# Editing a minibinder against a Mycena kinesin light chain

The target is kinesin light chain from Mycena, possibly just one domain of it.

Target sequence: MGNLAFTYSRLGEFKKAQELQIVVLEKRKQFLGDNHSETLTAMGHLANTYRYLGEFKKAQELEIGVLEKQKQFLGDNHPVTLTAMSNLASTYNNLGEFKKAQELQIVVLEKRKQFLGDNHPDTLGAIGNLACTYGDLGEFKKAQELEIVVLEKKDTVLG

Starting binder: MDLFELAEEALKSDVDEFIEKFLEVFDELEKLMDSGNPEDAKEFMKFIFDIMDDYIEEILSDN

The two are predicted to dock like this:
Amino acid sequence: MGNLAFTYSRLGEFKKAQELQIVVLEKRKQFLGDNHSETLTAMGHLANTYRYLGEFKKAQELEIGVLEKQKQFLGDNHPVTLTAMSNLASTYNNLGEFKKAQELQIVVLEKRKQFLGDNHPDTLGAIGNLACTYGDLGEFKKAQELEIVVLEKKDTVLG
Amino acid sequence: MDLFELAEEALKSDVDEFIEKFLEVFDELEKLMDSGNPEDAKEFMKFIFDIMDDYIEEILSDN
Repeated sequence: MGNLAFTYSRLGEFKKAQELQIVVLEKRKQFLGDNHSETLTAMGHLANTYRYLGEFKKAQELEIGVLEKQKQFLGDNHPVTLTAMSNLASTYNNLGEFKKAQELQIVVLEKRKQFLGDNHPDTLGAIGNLACTYGDLGEFKKAQELEIVVLEKKDTVLG
Repeated sequence: MDLFELAEEALKSDVDEFIEKFLEVFDELEKLMDSGNPEDAKEFMKFIFDIMDDYIEEILSDN
């Protein structure tokens, strides 16, 4: 019961955040332009709020636009572009598009291993995300193996 | 409108009221930019966006 009341309160807070974020995005577009980095950041924040509220198609539309512009301006391997790919993969998972999510998550994991190393928190996060997608695909043993790897590496890094 | 008063009100006010007041400030900033004082308007615009971002983060904060 307490967790349910807390959940309804959080839903109301995300609804309020959505109202504000729509205004922020409109004004950033107006004063900074559609391609400005702060405008793209505002689009990403609003997409995250849409995902929390269950509006996954709206999140997808924003996230595809952000990813396309991030690739254009920063390149495919830039950390900001990889974050945009990870966010879109999360939205694909919420839409049941698990193979599309997996494709993005493999690329993100590969690049983060290459540039950050196997024990970096962002690399571990990418392993965890891929484990979740394996679970959604019904590959539960693969999911479990990746989850164990993440847990063991976090214990080693944190001490 | 005093920007410091707006910041204090943003931390305490209802979301609908906050949005209404911020839209009025943006209308005034648009006029200031059109009137030929764009550097001051851009600085205030940046400050206003920071206030809105902070307010959104306070709403979403898990205390």

Every structure and binding outcome here is computed, and none has been measured.

## Binder helix 2 and the target's Arg28

What is V25L predicted to do to the interaction with the target?

It tightens the interaction, and this mutant becomes the parent sequence. Neither valine nor leucine at this helix 2 position touches the target steadily, so contacts do not explain the gain. Leucine favors helices more than valine does and may steady the binder's fold.

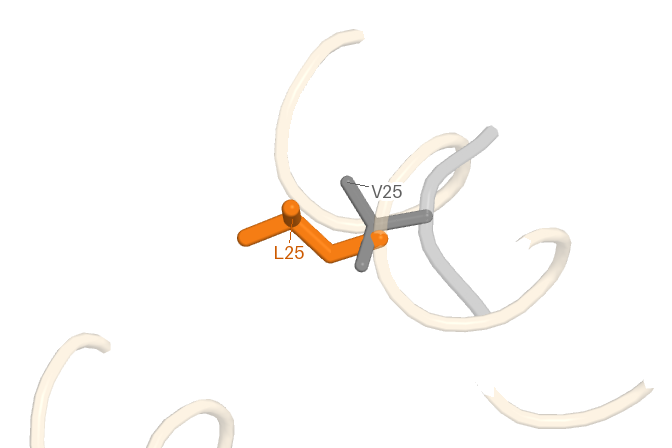
V25L, with no target residue near enough to draw; close-ups show old side chains in gray, new ones in orange and target residues in blue. Here and below, any dashes link polar atoms that lie close in one sampled model; the text goes by what most predictions agree on, which may be fewer bonds.

In what direction, if any, would V15F move binding?

Predicted binding stays put, and the edit is not kept. Like valine, the ring rests against the target's Lys16, Glu19 and Leu20. Binder Asp16 no longer lies near the like-charged Glu19, while binder Ile19 loses the target's Val23. The extra bulk brings no net benefit.

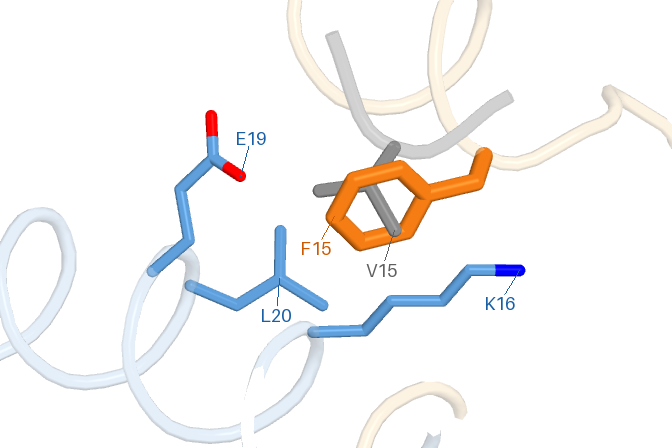
V15F with target residues Lys16, Glu19 and Leu20.

Can I order the mutant with E8Q, F22L and D53S without worrying about losing binding?

No, predicted binding drops sharply. On helix 3, Asp53 forms a salt bridge with the target's Arg28, which the short, neutral serine only grazes. Leu22 just brushes target Leu20, position 8 stays out of contact, and binder Val15, Ile19 and Phe49 each lose a contact. The broken bridge is a plausible cause, but it is not tested alone.

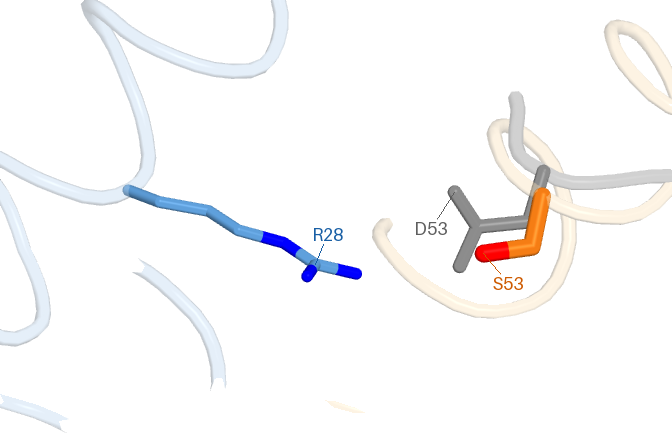
D53S with target residue Arg28.

## The target's Phe31 and the tip of binder helix 3

Which word fits the mutant with F22Y, F26L and E30T: stronger or weaker?

Weaker by far in the prediction, which finds no reliable bound arrangement. In the parent sequence, Phe26 lies against the target's Lys27 and Phe31, while Glu30 touches Phe31 and hydrogen-bonds to Gln30. Phe22 has no steady contact. Shrinking positions 26 and 30 may uncover Phe31, though this mutant cannot separate the edits.

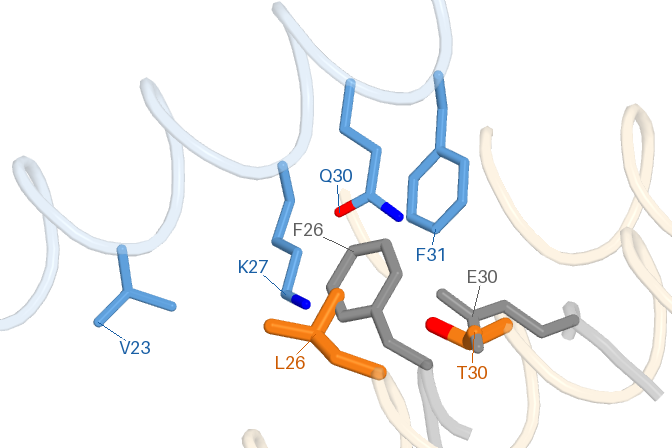
F26L and E30T with target residues Val23, Lys27, Gln30 and Phe31.

Is the L60Q mutant predicted to be the better binder?

No, it is predicted to be much worse. Near the end of helix 3, glutamine keeps leucine's contacts with the target's Phe14 and Ala17 and its backbone hydrogen bond to Arg10. It even adds a hydrogen bond to target Thr49, and binder Ile59 gains a backbone bond to Arg10. Ile59 loses target Lys16 and binder Ile19 loses Val23, but these shifts do not readily explain so large a drop.

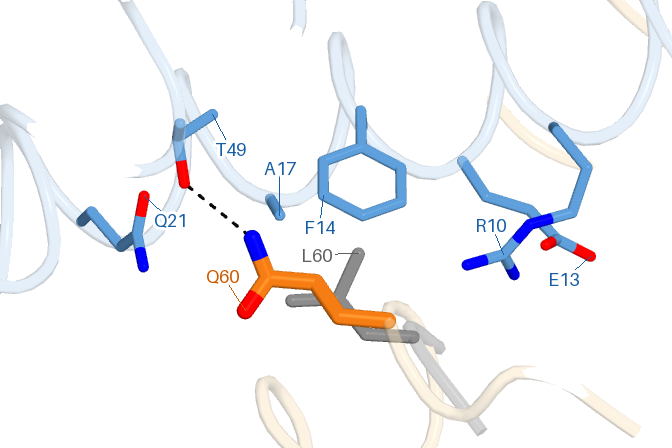
L60Q with target residues Arg10, Glu13, Phe14, Ala17, Gln21 and Thr49.

Will the target be bound less tightly after F4E, F26Y and M45I?

Yes, far less tightly in the prediction, with no trustworthy placement of the binder. Phe4, on helix 1, has no steady target contact. Phe26 and helix 3's Met45 both meet the target's Phe31, and Met45 also reaches Leu32. An added hydroxyl or a branched side chain could disturb this nonpolar patch, but no single edit can be blamed.

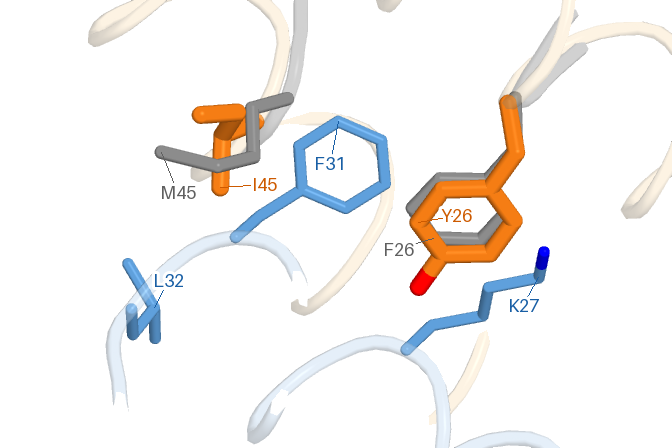
F26Y and M45I with target residues Lys27, Phe31 and Leu32.

What does F26L alone do to the interaction?

It greatly loosens the predicted interaction, leaving no dependable complex. Leucine is hydrophobic, but probably cannot replace the broad ring lying against the target's Phe31 and the carbon stem of Lys27. This edit could by itself account for the drop in the earlier triple mutant containing it.

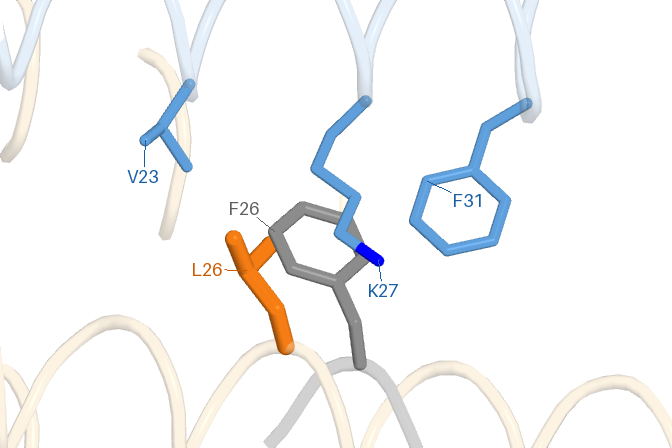
F26L with target residues Val23, Lys27 and Phe31.

Which way, if at all, would F4A move binding?

Neither way: predicted binding is about the same, and the parent sequence stays. Position 4 has no steady target contact with either side chain. Binder Ser61 loses a backbone hydrogen bond to the target's Arg10, apparently at little cost.

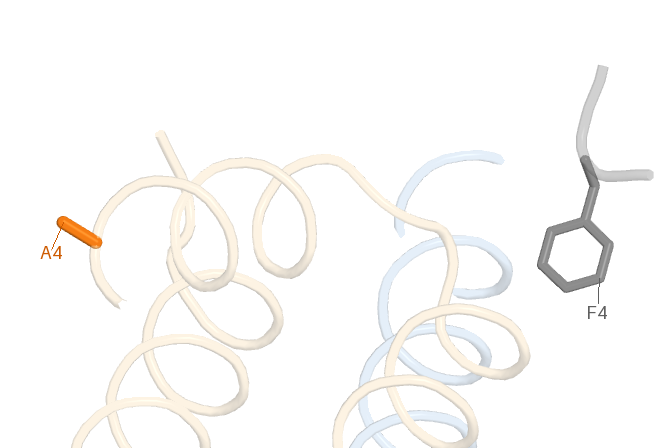
F4A, with the old binder laid onto the new pose and no target residue near enough to draw.

## The stretch from target Leu20 to Arg28

Can I order F18Y, I19E and F26W together without risking binding?

No, binding is expected to fall steeply. Tyr18 still touches the target's Leu20, and Trp26 still meets Lys27 and Phe31. Glu19, however, gives up isoleucine's contacts with target Glu19, Leu20 and Val23, and binder Val15 loses Leu20. A negative charge beside nonpolar residues and another glutamate is a likely culprit, though the larger rings may contribute.

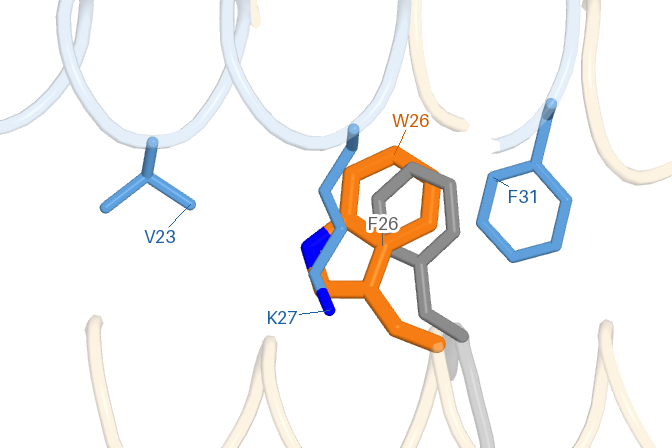
F26W with target residues Val23, Lys27 and Phe31.

Is binding stronger or weaker with E30H, M52Y and I56L?

It is predicted to be much weaker, and no convincing complex emerges. In the parent sequence, Met52 covers the target's Leu20 and Val24, and Ile56 covers Leu20 and Gln21. Tyrosine and leucine may fit this part of helix 3 poorly, and histidine may not reproduce Glu30's bond to target Gln30. Their separate effects are unknown.

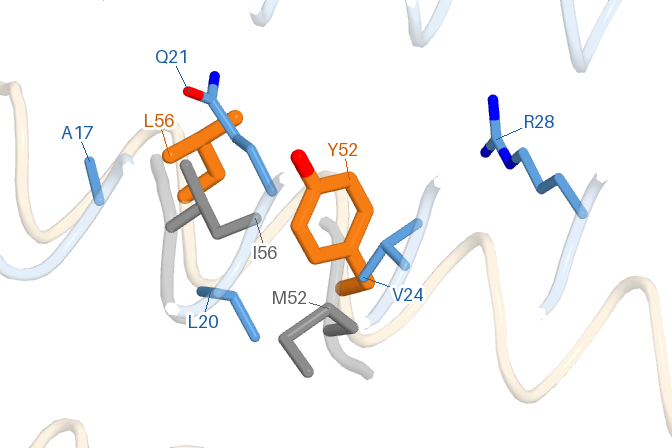
M52Y and I56L with target residues Ala17, Leu20, Gln21, Val24 and Arg28.

Is the E8Q mutant predicted to be the better binder?

No, it is predicted to be comparable and is not kept. Neither side chain at this helix 1 position contacts the target steadily. The earlier drop with E8Q, F22L and D53S therefore probably comes from one or both of the other edits.

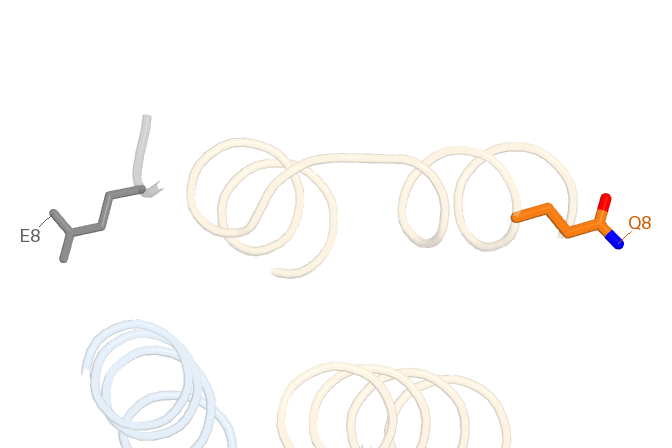
E8Q, with the old binder laid onto the new pose and no target residue near enough to draw.

Will the target be held less tightly after F49M?

Yes, the predicted hold is far looser. Phe49, on helix 3, spans the target's Val24, Lys27 and Arg28, while methionine reaches only the latter two. Binder Ile19 also loses Val23, and Ile59 loses Lys16. A broad, rigid, nonpolar ring seems to fill this site better than a flexible chain.

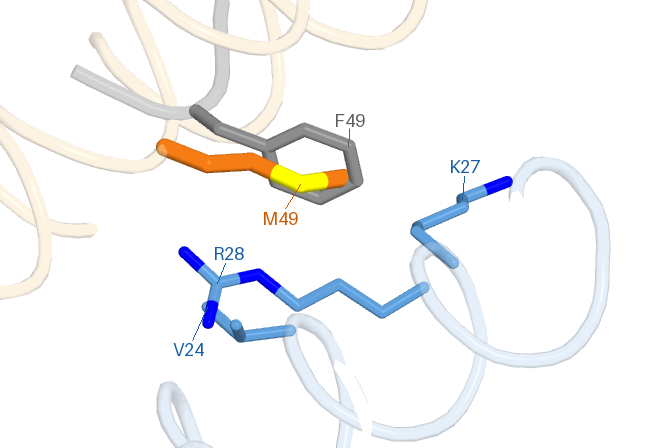
F49M with target residues Val24, Lys27 and Arg28.

What does F26Q do to the interaction?

It severely loosens the predicted interaction, and the binder cannot be placed reliably. A polar amide replaces the ring that meets the target's Lys27 and Phe31. Together with F26L, this suggests the site needs aromatic shape as well as hydrophobicity.

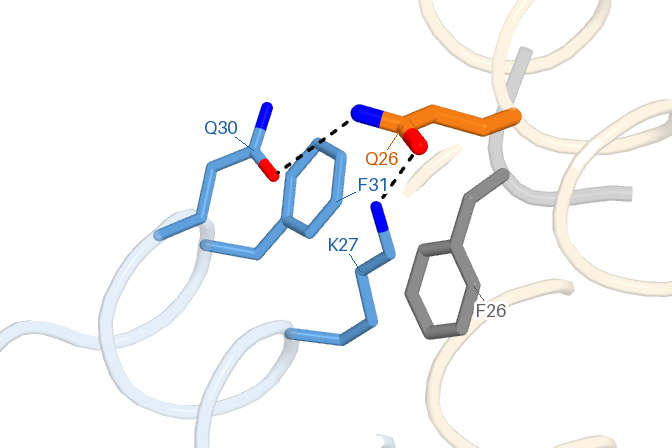
F26Q with target residues Lys27, Gln30 and Phe31.

In what direction, if any, would Y55E shift binding?

Predicted binding holds level, so the parent sequence is unchanged. Tyr55, on helix 3, leans on the target's Leu20, which glutamate hardly reaches. That contact appears dispensable, perhaps because several other binder residues cover Leu20.

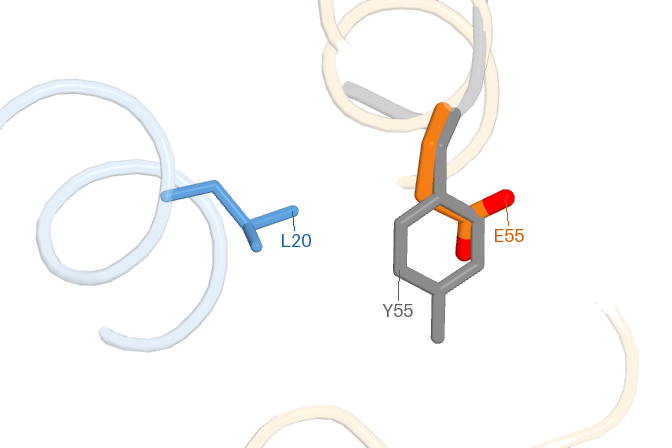
Y55E with target residue Leu20.

## Around target Ala17 and Val24

Can I order L60V without worrying about losing binding?

No, predicted binding drops. Valine keeps the backbone bond to the target's Arg10 and the contact with Phe14, but loses Ala17. Binder Ser61 also loses its bond to Arg10, as it does harmlessly with F4A. Shorter reach may be the problem, although L60Q shows that touching Ala17 is not enough.

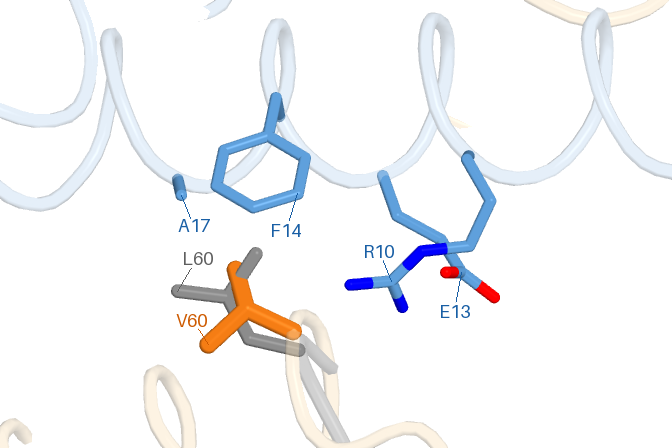
L60V with target residues Arg10, Glu13, Phe14 and Ala17.

Which word fits the mutant with F18A, I59L and L60Q: stronger or weaker?

Stronger, according to the prediction, and all three edits enter the parent sequence. Ala18 gives up the target's Leu20, which binder Phe22 now touches. Leu59 meets target Lys16 and Ala17, whereas isoleucine meets Glu13 and Lys16. Gln60 lies against Phe14 and Ala17 and hydrogen-bonds to Thr49, without the backbone bond to Arg10.

Since L60Q alone is strongly unfavorable, its effect seems to depend on the other edits. Repacking may let glutamine sit more comfortably, but the credit belongs to the combination.

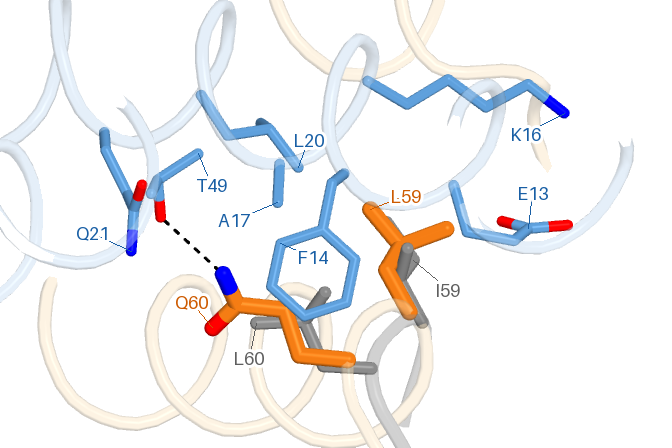
L60Q and I59L with target residues Glu13, Phe14, Lys16, Ala17, Leu20, Gln21 and Thr49.

Is the mutant with V15I, L29Y and L59Y predicted to be the better binder?

No, it is predicted to be far worse, with no credible bound arrangement. In the parent sequence, Val15 touches the target's Lys16, Glu19 and Leu20, Leu29 touches Phe31, and Leu59 touches Lys16 and Ala17. All three edits add bulk. Position 15 tolerates phenylalanine in an earlier mutant, so crowding by the tyrosines is more suspect, though unproven.

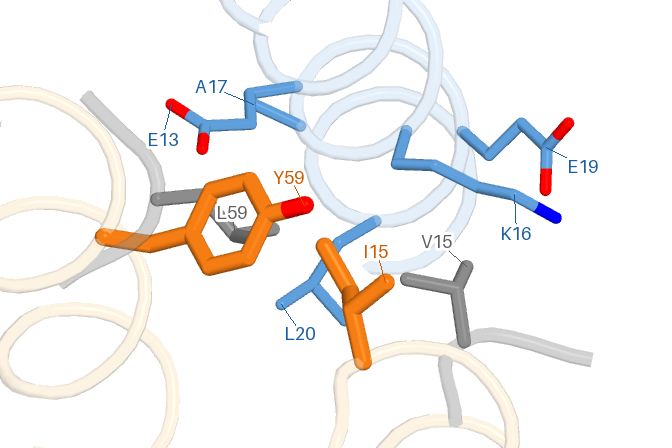
L59Y and V15I with target residues Glu13, Lys16, Ala17, Glu19 and Leu20.

Will the target be bound less tightly after F49H?

Yes, much less tightly in the prediction, which yields no reliable complex. Histidine keeps a ring but is smaller and more polar, probably a poor match for the target's Val24 and the carbon stems of Lys27 and Arg28. As with F49M, the result favors phenylalanine.

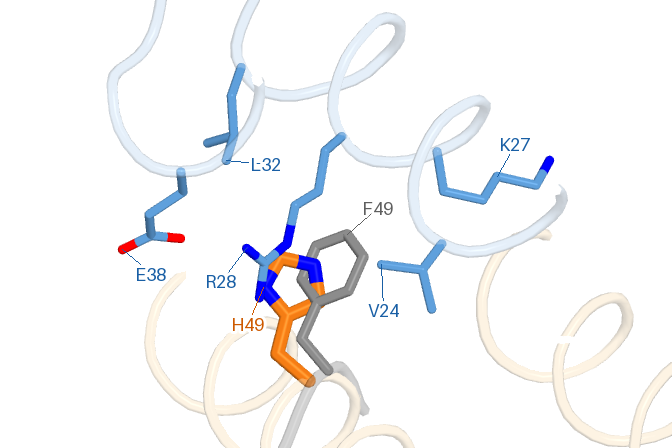
F49H, laid onto the earlier design's pose, with target residues Val24, Lys27, Arg28, Leu32 and Glu38.

## What this target wants from a binder

The best design carries V25L, F18A, I59L and L60Q. It is predicted to bind far better than the starting binder, with a confidently modelled interface.

Final binder: MDLFELAEEALKSDVDEAIEKFLELFDELEKLMDSGNPEDAKEFMKFIFDIMDDYIEELQSDN

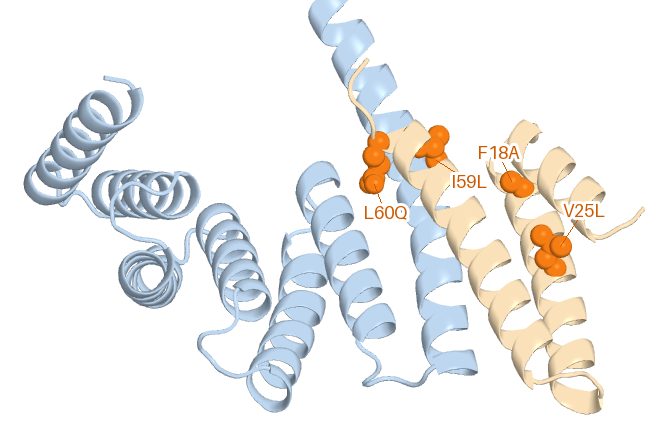
The whole final complex, with the target in pale blue, the binder in pale orange and side chains that differ from the start as orange spheres.

The predictions favor a largely nonpolar face on binder helices 2 and 3, laid along the target's helical surface from Phe14 to Leu32. The clearest preferences are phenylalanine at binder position 26, against target Lys27 and Phe31, and at position 49, against Val24, Lys27 and Arg28.

With evidence only from combined edits, they also favor keeping hydrophobic Ile19, Met52 and Ile56 over the target's Leu20 to Val24 stretch, and Leu29 and Met45 at its Phe31. The same caution applies to the polar pairs, binder Asp53 with target Arg28 and binder Glu30 with target Gln30.

Leucine is favored at binder position 25, despite making no steady contact. At position 60, leucine beats valine, and glutamine is favored only alongside Ala18 and Leu59. Positions 4, 8, 15 and 55 each tolerate an edit without gaining from it.

The predictions argue against smaller or more polar replacements for Phe26 and Phe49 and, less directly, against a charge at binder position 19 or extra bulk at 29, 52 and 59. They also warn against judging an edit only by the hydrogen bonds it adds.